Interviewer: The target is a type II toxin-antitoxin system RelE/ParE family toxin from Actinomycetes, and the binder is an 89-residue minibinder. Here are the two starting sequences.

Target: MSDQSYRIEVSGSAMRALSRLPEKMADAVLRFLDGPLTENPMRVTKPLGAELDSMRSGYVGIAYRVLVRIDEDKRVVQVMRIAHRADAYRPF

Starting binder: MKKEELLKAIKKLEKIAKEAKKLNAKSVNPRVPDFYIKQARQYIEKGDYDEAIEILKLLLKKLKNKSSDEFLRRALREILKEIEEVEKE

A model of the two together, with the target as the first chain:
Amino acid sequence: MSDQSYRIEVSGSAMRALSRLPEKMADAVLRFLDGPLTENPMRVTKPLGAELDSMRSGYVGIAYRVLVRIDEDKRVVQVMRIAHRADAYRPF
Amino acid sequence: MKKEELLKAIKKLEKIAKEAKKLNAKSVNPRVPDFYIKQARQYIEKGDYDEAIEILKLLLKKLKNKSSDEFLRRALREILKEIEEVEKE
Repeated sequence: MSDQSYRIEVSGSAMRALSRLPEKMADAVLRFLDGPLTENPMRVTKPLGAELDSMRSGYVGIAYRVLVRIDEDKRVVQVMRIAHRADAYRPF
Repeated sequence: MKKEELLKAIKKLEKIAKEAKKLNAKSVNPRVPDFYIKQARQYIEKGDYDEAIEILKLLLKKLKNKSSDEFLRRALREILKEIEEVEKE
């Protein structure tokens, strides 16, 4: 019960991307953000390397990725990108 | 001043979302408005009013595009106008 949920902050660009998703996909992303990601972001994301080495990737279905930075001290997950897998891992 | 004005606009949005849910329970998905409002409130608490305003405008446009009810559309337009006035302060 040390149920220390993380606070989710979504960047402006990620919010715009979310707003353009089909309704079913937007709902699936929101369920991920408000559920598993807030409960245990380290468990439900995978570390990235190279130009993205400060970030982690979460999977929403087979097609979409959510790129995040996790601040464990402040218990904040910053959502930096919501994108289709074809585009998700481009440098910032 | 911007904080209080934006919070008032949010309260109006929350009332509209509740009313739409009561009137049309089959078609209202509250998850989307609730999430946008939560993000906007977080930015307001940080003092990032420009970011909060952009999030609220995204939500208002989405809700307006989905609504065919003239009363709801007018209420959403009025809230958008209020937010645009705050943006200009």

Designer: Every structure and every verdict on binding here comes from computation, and none has been measured in a laboratory.

Interviewer: The first mutant carries two mutations in helix 2 of the binder, R31D and Y43L. Does it gain or lose affinity compared with the starting design?

Designer: It is predicted to lose affinity, so the starting design remains the best design so far. Binder Arg31 forms a salt bridge with target Asp27 and packs against Leu30 and Arg31 of the target. Binder Tyr43 hydrogen-bonds to the backbone of target Val10. Neither replacement keeps a steady contact. R31D probably hurts because it sets an acid near an acid, though the pair can't be separated.

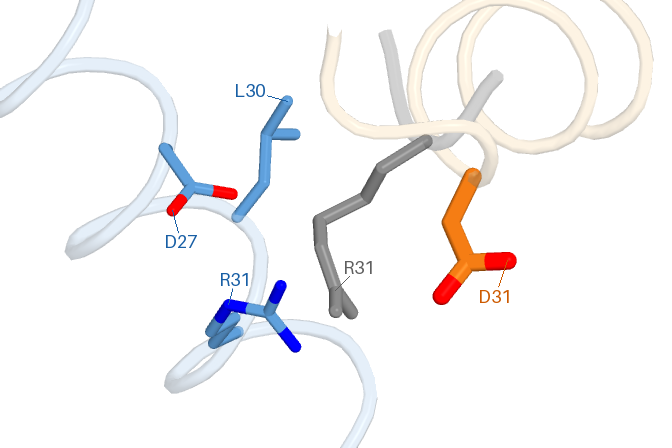
R31D in close-up, with the old side chain in gray, the new one in orange, and target residues Asp27, Leu30 and Arg31 in blue. Here and below, any dashes link polar atoms that lie close in one sampled model; the text follows the consensus of the predictions, so the two can differ.

Interviewer: Next come Q39E in helix 2 and L58Q in helix 3. Has binding improved?

Designer: No, binding is predicted to decline sharply, and the starting design stands. Binder Gln39 hydrogen-bonds to the backbone of target Ile8 and Val10 and packs on Val10, while binder Leu58 packs on Met15 and Arg16. The mutant has no trustworthy predicted arrangement, so its new contacts can't be read. A likely factor is that both mutations add polarity or charge where the old residues fitted, but the blame can't be divided.

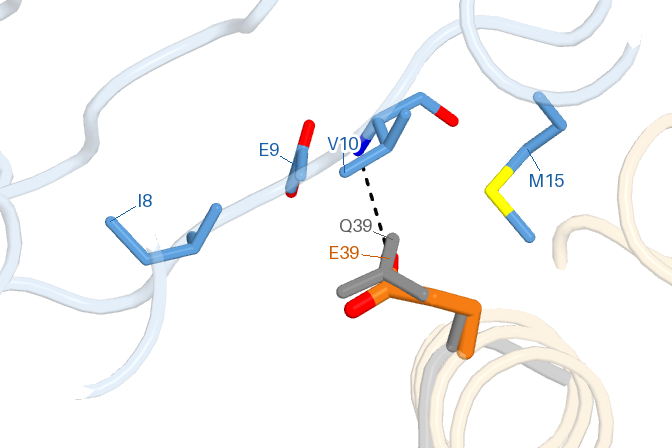
Q39E in close-up, beside target residues Ile8, Glu9, Val10 and Met15.

Interviewer: K62R is a single mutation in helix 3. Is this mutant predicted to be the better binder?

Designer: No, it is predicted to be comparable, so it isn't carried forward. Binder Lys62 hydrogen-bonds to the backbone of target Ser19. Arginine keeps that bond, adds one to the backbone of Leu21, and forms a salt bridge with Glu23. Both side chains are positively charged, which may be why the exchange is tolerated, but the contacts don't explain why the extra ones bring no gain.

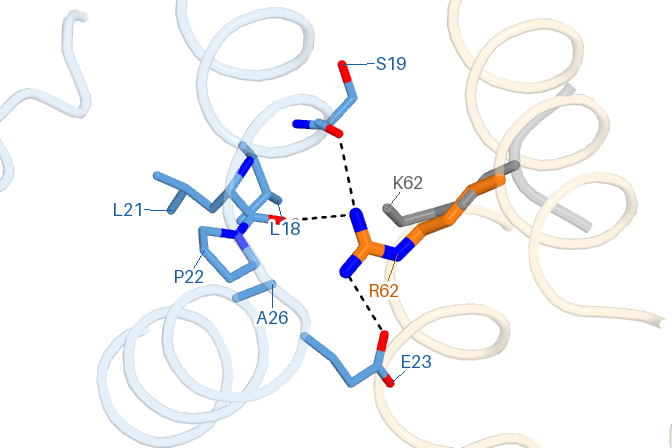
K62R in close-up, near target residues Ser19, Leu21 and Glu23.

Interviewer: What does F35V, in helix 2, do to the binder's affinity for the target?

Designer: It is predicted to lower it by a large margin, and the mutation is dropped. Binder Phe35 packs against target Val10, Leu18, Leu30, Leu33 and Asp34. Valine reaches only Leu30, and binder Lys38 also loses its salt bridge with Asp34. Valine is greasy too, so the likely problem is its smaller size.

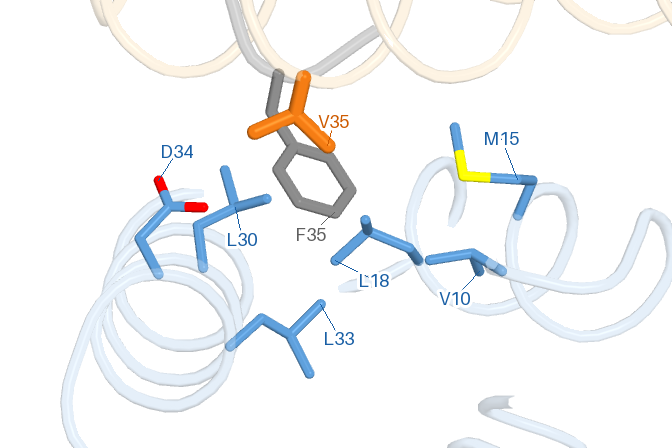
F35V in close-up, with target residues Val10, Leu18, Leu30, Leu33 and Asp34 among those drawn.

Interviewer: Now N29Y, in the loop before helix 2, together with Y36W in helix 2. Affinity gained or lost?

Designer: Lost, according to the prediction, so the starting design is still the best design so far. Binder Asn29 gives up its hydrogen bond to target Asp27, and tyrosine finds no steady replacement. Trp36 does better locally, packing on Leu18 and Ser19 as well as the Met15 that Tyr36 already touches. Elsewhere, binder Arg31 loses its packing and Lys38 its salt bridge with Asp34. Perhaps the bulkier side chains disturb their neighbors, but neither mutation can be singled out.

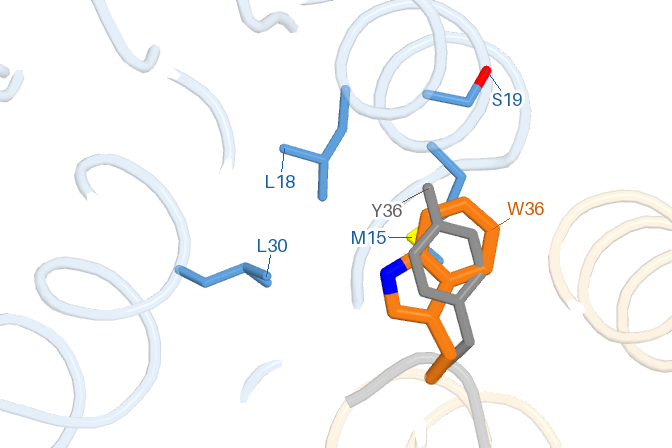
Y36W in close-up, against target residues Met15, Leu18 and Ser19.

Interviewer: V28I sits in that same loop, and I79V is in helix 4. Does the pair improve binding?

Designer: Yes, binding is predicted to improve, and both mutations are carried forward. Yet none of the four side chains, old or new, makes a steady contact with the target. The contacts therefore don't explain the gain, and it can't be assigned to either mutation.

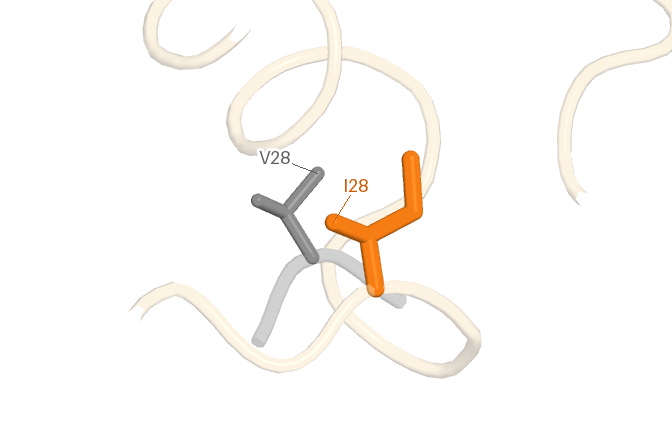
V28I in close-up, where no target residue is close enough to be drawn.

Interviewer: Back to position 35, with F35E this time. Is it predicted to be the better binder?

Designer: No, it is predicted to be far worse, and phenylalanine stays. Of Phe35's broad packing, glutamate keeps only the contact with target Leu30, and its negative charge lies close to target Asp34. Binder Arg31 picks up a salt bridge with Asp34, and binder Gln39 packs on Glu9 and Met15, but these don't rescue the mutant. The likely reason is a charged group placed among target leucines and beside an acid.

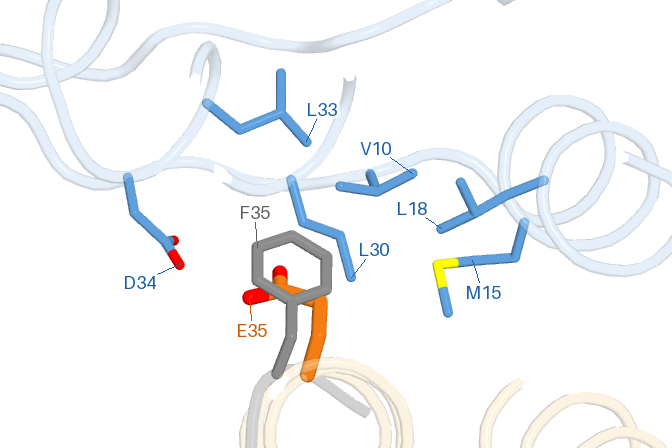
F35E in close-up, with target residues Leu18, Leu30, Leu33 and Asp34 among those drawn.

Interviewer: What do L23V, in helix 1, and Y43A, in helix 2, do to affinity?

Designer: Together they are predicted to lower it, so neither is kept. Binder residue 23 has no steady target contact in either form. Tyr43 packs on target Glu9 and hydrogen-bonds to the backbone of Val10, and alanine does neither. Binder Asn29 gains contacts with Glu23 and Asp27, without making up the difference. Alanine's small, nonpolar side chain can't replace what tyrosine offers, which may account for the loss, though L23V could contribute.

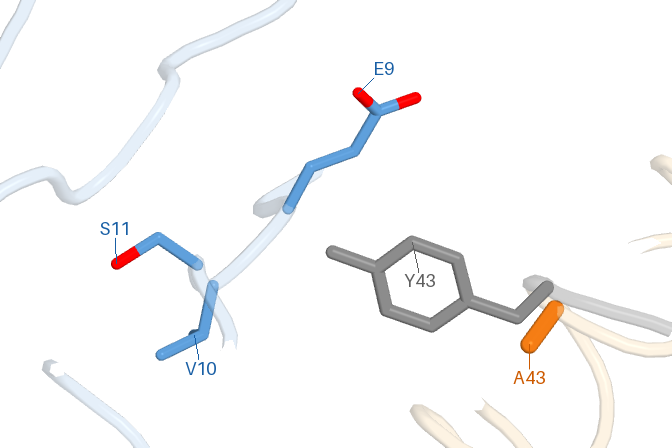
Y43A in close-up, next to target residues Glu9, Val10 and Ser11.

Interviewer: K46H is alone, toward the end of helix 2. How does its affinity compare with the best design so far?

Designer: The model expects it to lose affinity, and the mutation is set aside. Binder Lys46 forms a salt bridge with target Glu9. Histidine loses it and makes only glancing contact with target Arg7. Histidine is mostly uncharged at neutral pH, so it is probably a weaker partner for an acid.

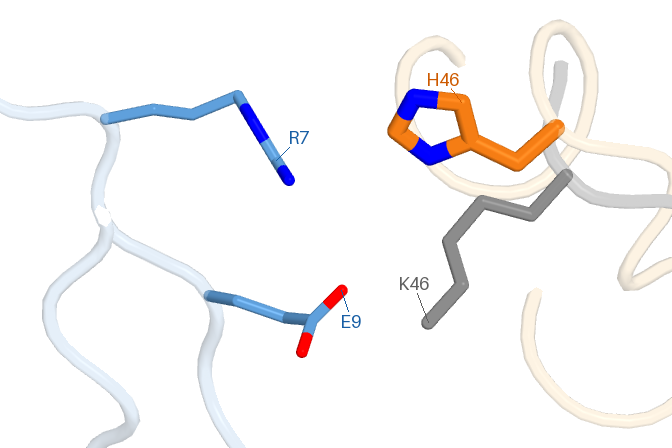
K46H in close-up, between target residues Arg7 and Glu9.

Interviewer: F35W in helix 2 and L58E in helix 3 come as a pair. Is binding any better?

Designer: No, the prediction is a steep decline, and both mutations are discarded. Phe35 and Leu58 of the binder both pack on the target's greasy surface, Leu58 against Met15 and Arg16. Again, no reliable arrangement emerges for the mutant. Glutamate puts a charge where leucine packs, a plausible cause, but the result doesn't show how tryptophan would fare alone.

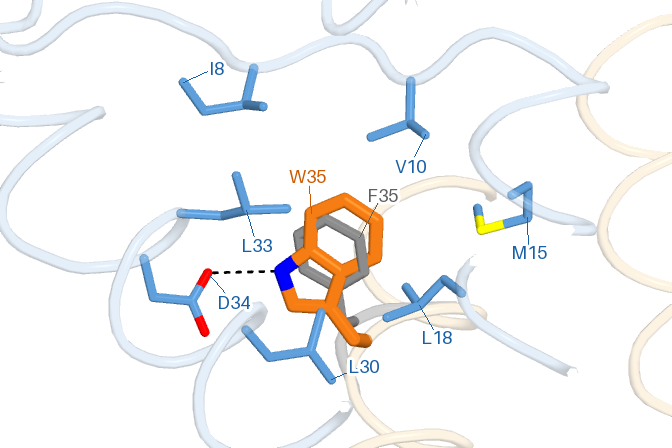
F35W in close-up, with target residues Val10, Leu18, Leu30 and Leu33 among those drawn.

Interviewer: F35Y is a gentler change at that position, and E51P in helix 3 accompanies it. Is this the better binder?

Designer: It is predicted to be worse, so the best design so far is unchanged. Tyr35 keeps the packing on target Val10, Leu30, Leu33 and Asp34 but loses Leu18. Binder Glu51 hydrogen-bonds to the backbone of target Gly12, and proline has no steady contact. Proline also tends to disrupt helices, which may matter here, but the two effects can't be untangled.

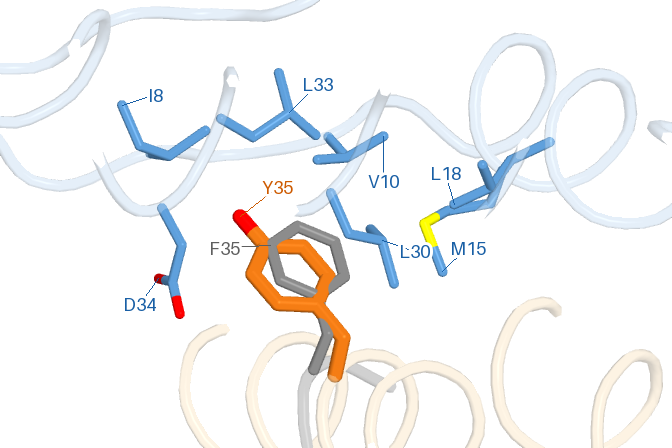
F35Y in close-up, with target residues Val10, Leu18, Leu30, Leu33 and Asp34 among those drawn.

Interviewer: Two arginines next: S27R in the loop and Q42R in helix 2. What happens to affinity?

Designer: It is predicted to fall, and neither arginine is adopted. Binder Ser27 only grazes target Glu23, and Arg27 has no steady contact. Arg42 keeps what Gln42 has, packing on target Arg7 and a hydrogen bond to the backbone of Ile8, but now brings a positive charge close to Arg7. That repulsion is a likely cost, although S27R may share the blame.

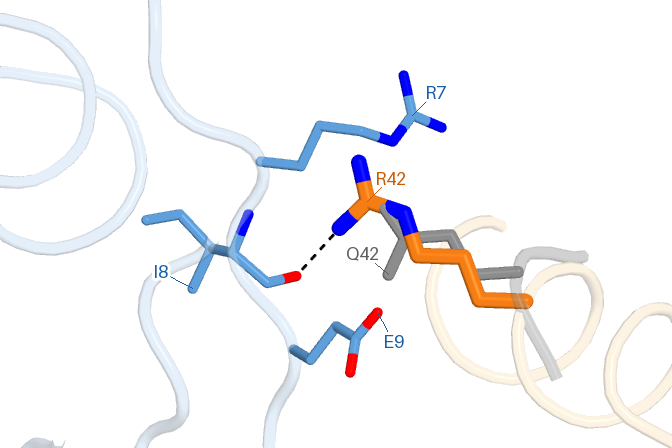
Q42R in close-up, near target residues Arg7, Ile8 and Glu9.

Interviewer: N29S returns to the loop position, by itself. Does it gain or lose affinity?

Designer: It is predicted to gain affinity, and N29S joins the best design so far. Asn29 has a hydrogen bond to target Asp27. Serine keeps one, packs on Glu23 and Asp27, and adds a hydrogen bond from its own backbone to Glu23. Binder Lys62 also gains a salt bridge with Glu23, while losing its hydrogen bond to the Ser19 backbone. Serine's small size may allow the closer approach.

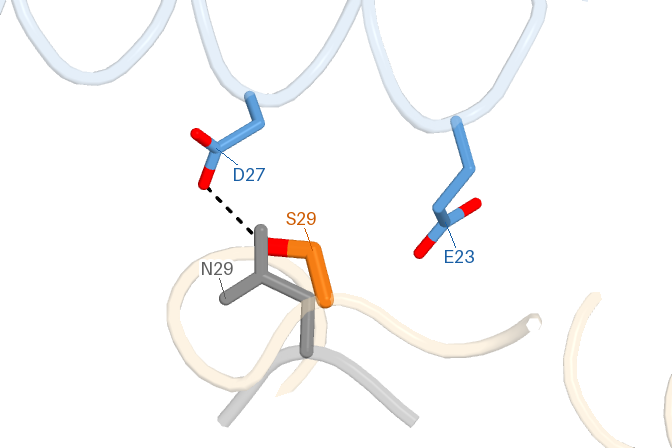
N29S in close-up, facing target residues Glu23 and Asp27.

Interviewer: I28R is right next door, replacing the isoleucine adopted earlier. Does binding improve?

Designer: No, binding is predicted to decline, so Ile28 stays. Ile28 barely meets target Glu23, whereas Arg28 packs on it. Meanwhile binder Ser29 loses both hydrogen bonds and its packing on Asp27. Lys62 regains its bond to the Ser19 backbone, but that isn't enough. The large, charged side chain probably costs more by disturbing Ser29 than it earns.

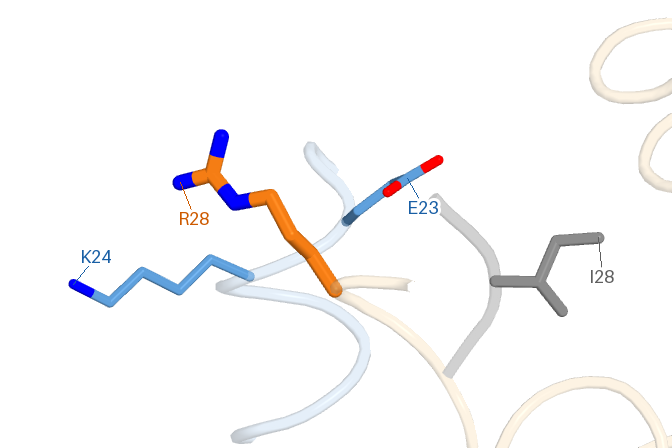
I28R in close-up, with the old binder laid onto the new pose beside target residues Glu23 and Lys24.

Interviewer: Y36F in helix 2 and E51Q in helix 3 are next. Is the mutant predicted to be the better binder?

Designer: Yes, it is predicted to be better, and both mutations are carried forward. By now Tyr36 packs on target Met15, Leu18 and Ser19 and hydrogen-bonds to the Ser19 backbone. Phe36 keeps all the packing without that bond. Gln51 only brushes Gly12, where Glu51 has a hydrogen bond to the backbone. Binder Gln39 gains packing on Met15, and Lys62 bonds to the Ser19 backbone. Phenylalanine suits a greasy patch, a possible reason, but the gain belongs to the pair.

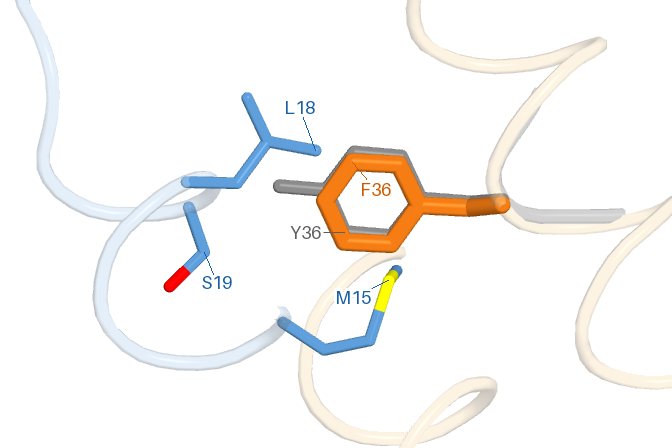
Y36F in close-up, against target residues Met15, Leu18 and Ser19.

Interviewer: What does K66E, in helix 3, do to affinity?

Designer: It is predicted to lower it, and lysine is retained. Binder Lys66 forms a salt bridge with target Glu23. Glutamate makes no steady contact, and Ser29 and Leu58 each lose some packing. Swapping a positive charge for a negative one opposite an acid is the likely fault.

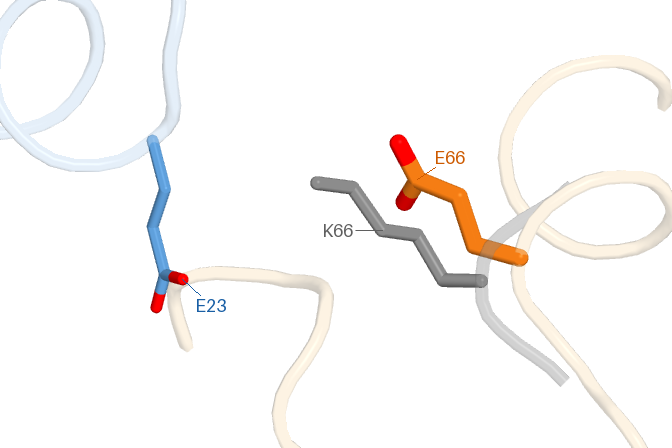
K66E in close-up, opposite target residue Glu23.

Interviewer: R31K in helix 2 and L58Q in helix 3 form another pair. Gain or loss?

Designer: A large predicted loss of affinity, so neither is kept. Lys31 drops the salt bridge with target Asp27 and the packing on Leu30 and Arg31, leaving only its positive charge close to target Arg31. Gln58 gains hydrogen bonds to the backbone of Gly12 and Arg16, but loses Leu58's packing on Met15 and Ser19. Trading greasy contact for polar contact may be a poor bargain here, though the two mutations share the result.

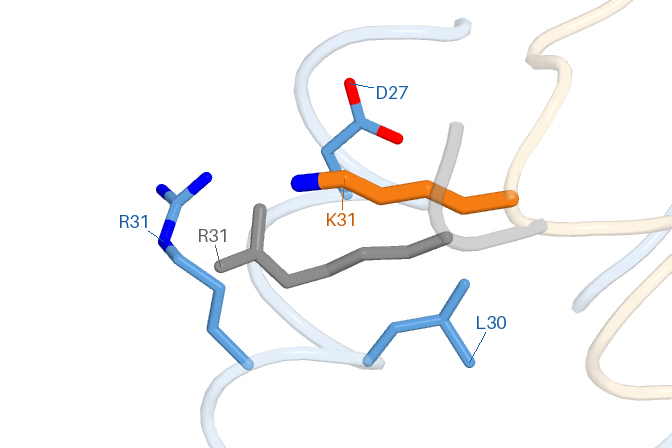
R31K in close-up, beside target residues Asp27, Leu30 and Arg31.

Interviewer: So which design finishes as the best overall?

Designer: The one carrying V28I, N29S, Y36F, E51Q and I79V, which is predicted to bind far better than the starting design.

Final binder: MKKEELLKAIKKLEKIAKEAKKLNAKSISPRVPDFFIKQARQYIEKGDYDQAIEILKLLLKKLKNKSSDEFLRRALREVLKEIEEVEKE

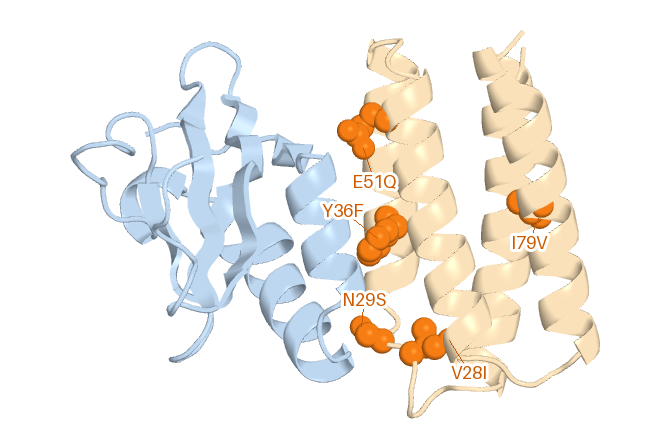
The whole final complex, with the target in pale blue, the binder in pale orange, and the side chains that differ from the start shown as orange spheres.

Interviewer: What does this target want from a binder?

Designer: The predictions favor a greasy center on helix 2 with charges matched around it. Position 35 is the clearest case: phenylalanine fills the pocket lined by Val10, Leu18, Leu30 and Leu33, and valine or glutamate alone is very costly. Tyrosine and tryptophan also do poorly, but only in pairs. Position 36 seems to favor a flat aromatic, with phenylalanine accepted alongside E51Q. At 58, leucine looks best, since every mutant with a polar or charged replacement falls far behind, though always with a second mutation present.

Around that center, the target's acids call for positive partners: Lys46 for Glu9, Lys66 for Glu23 and, less certainly because its mutations came in pairs, Arg31 for Asp27. Position 62 takes lysine or arginine equally well. Tyr43 and Gln42 appear worth keeping, again on paired evidence, and extra positive charge near target Arg7 is best avoided.

In the loop, a small serine at 29 is favored, and a bulky arginine at 28 is not. The benefit of V28I with I79V remains unexplained, a reminder that contacts don't account for everything.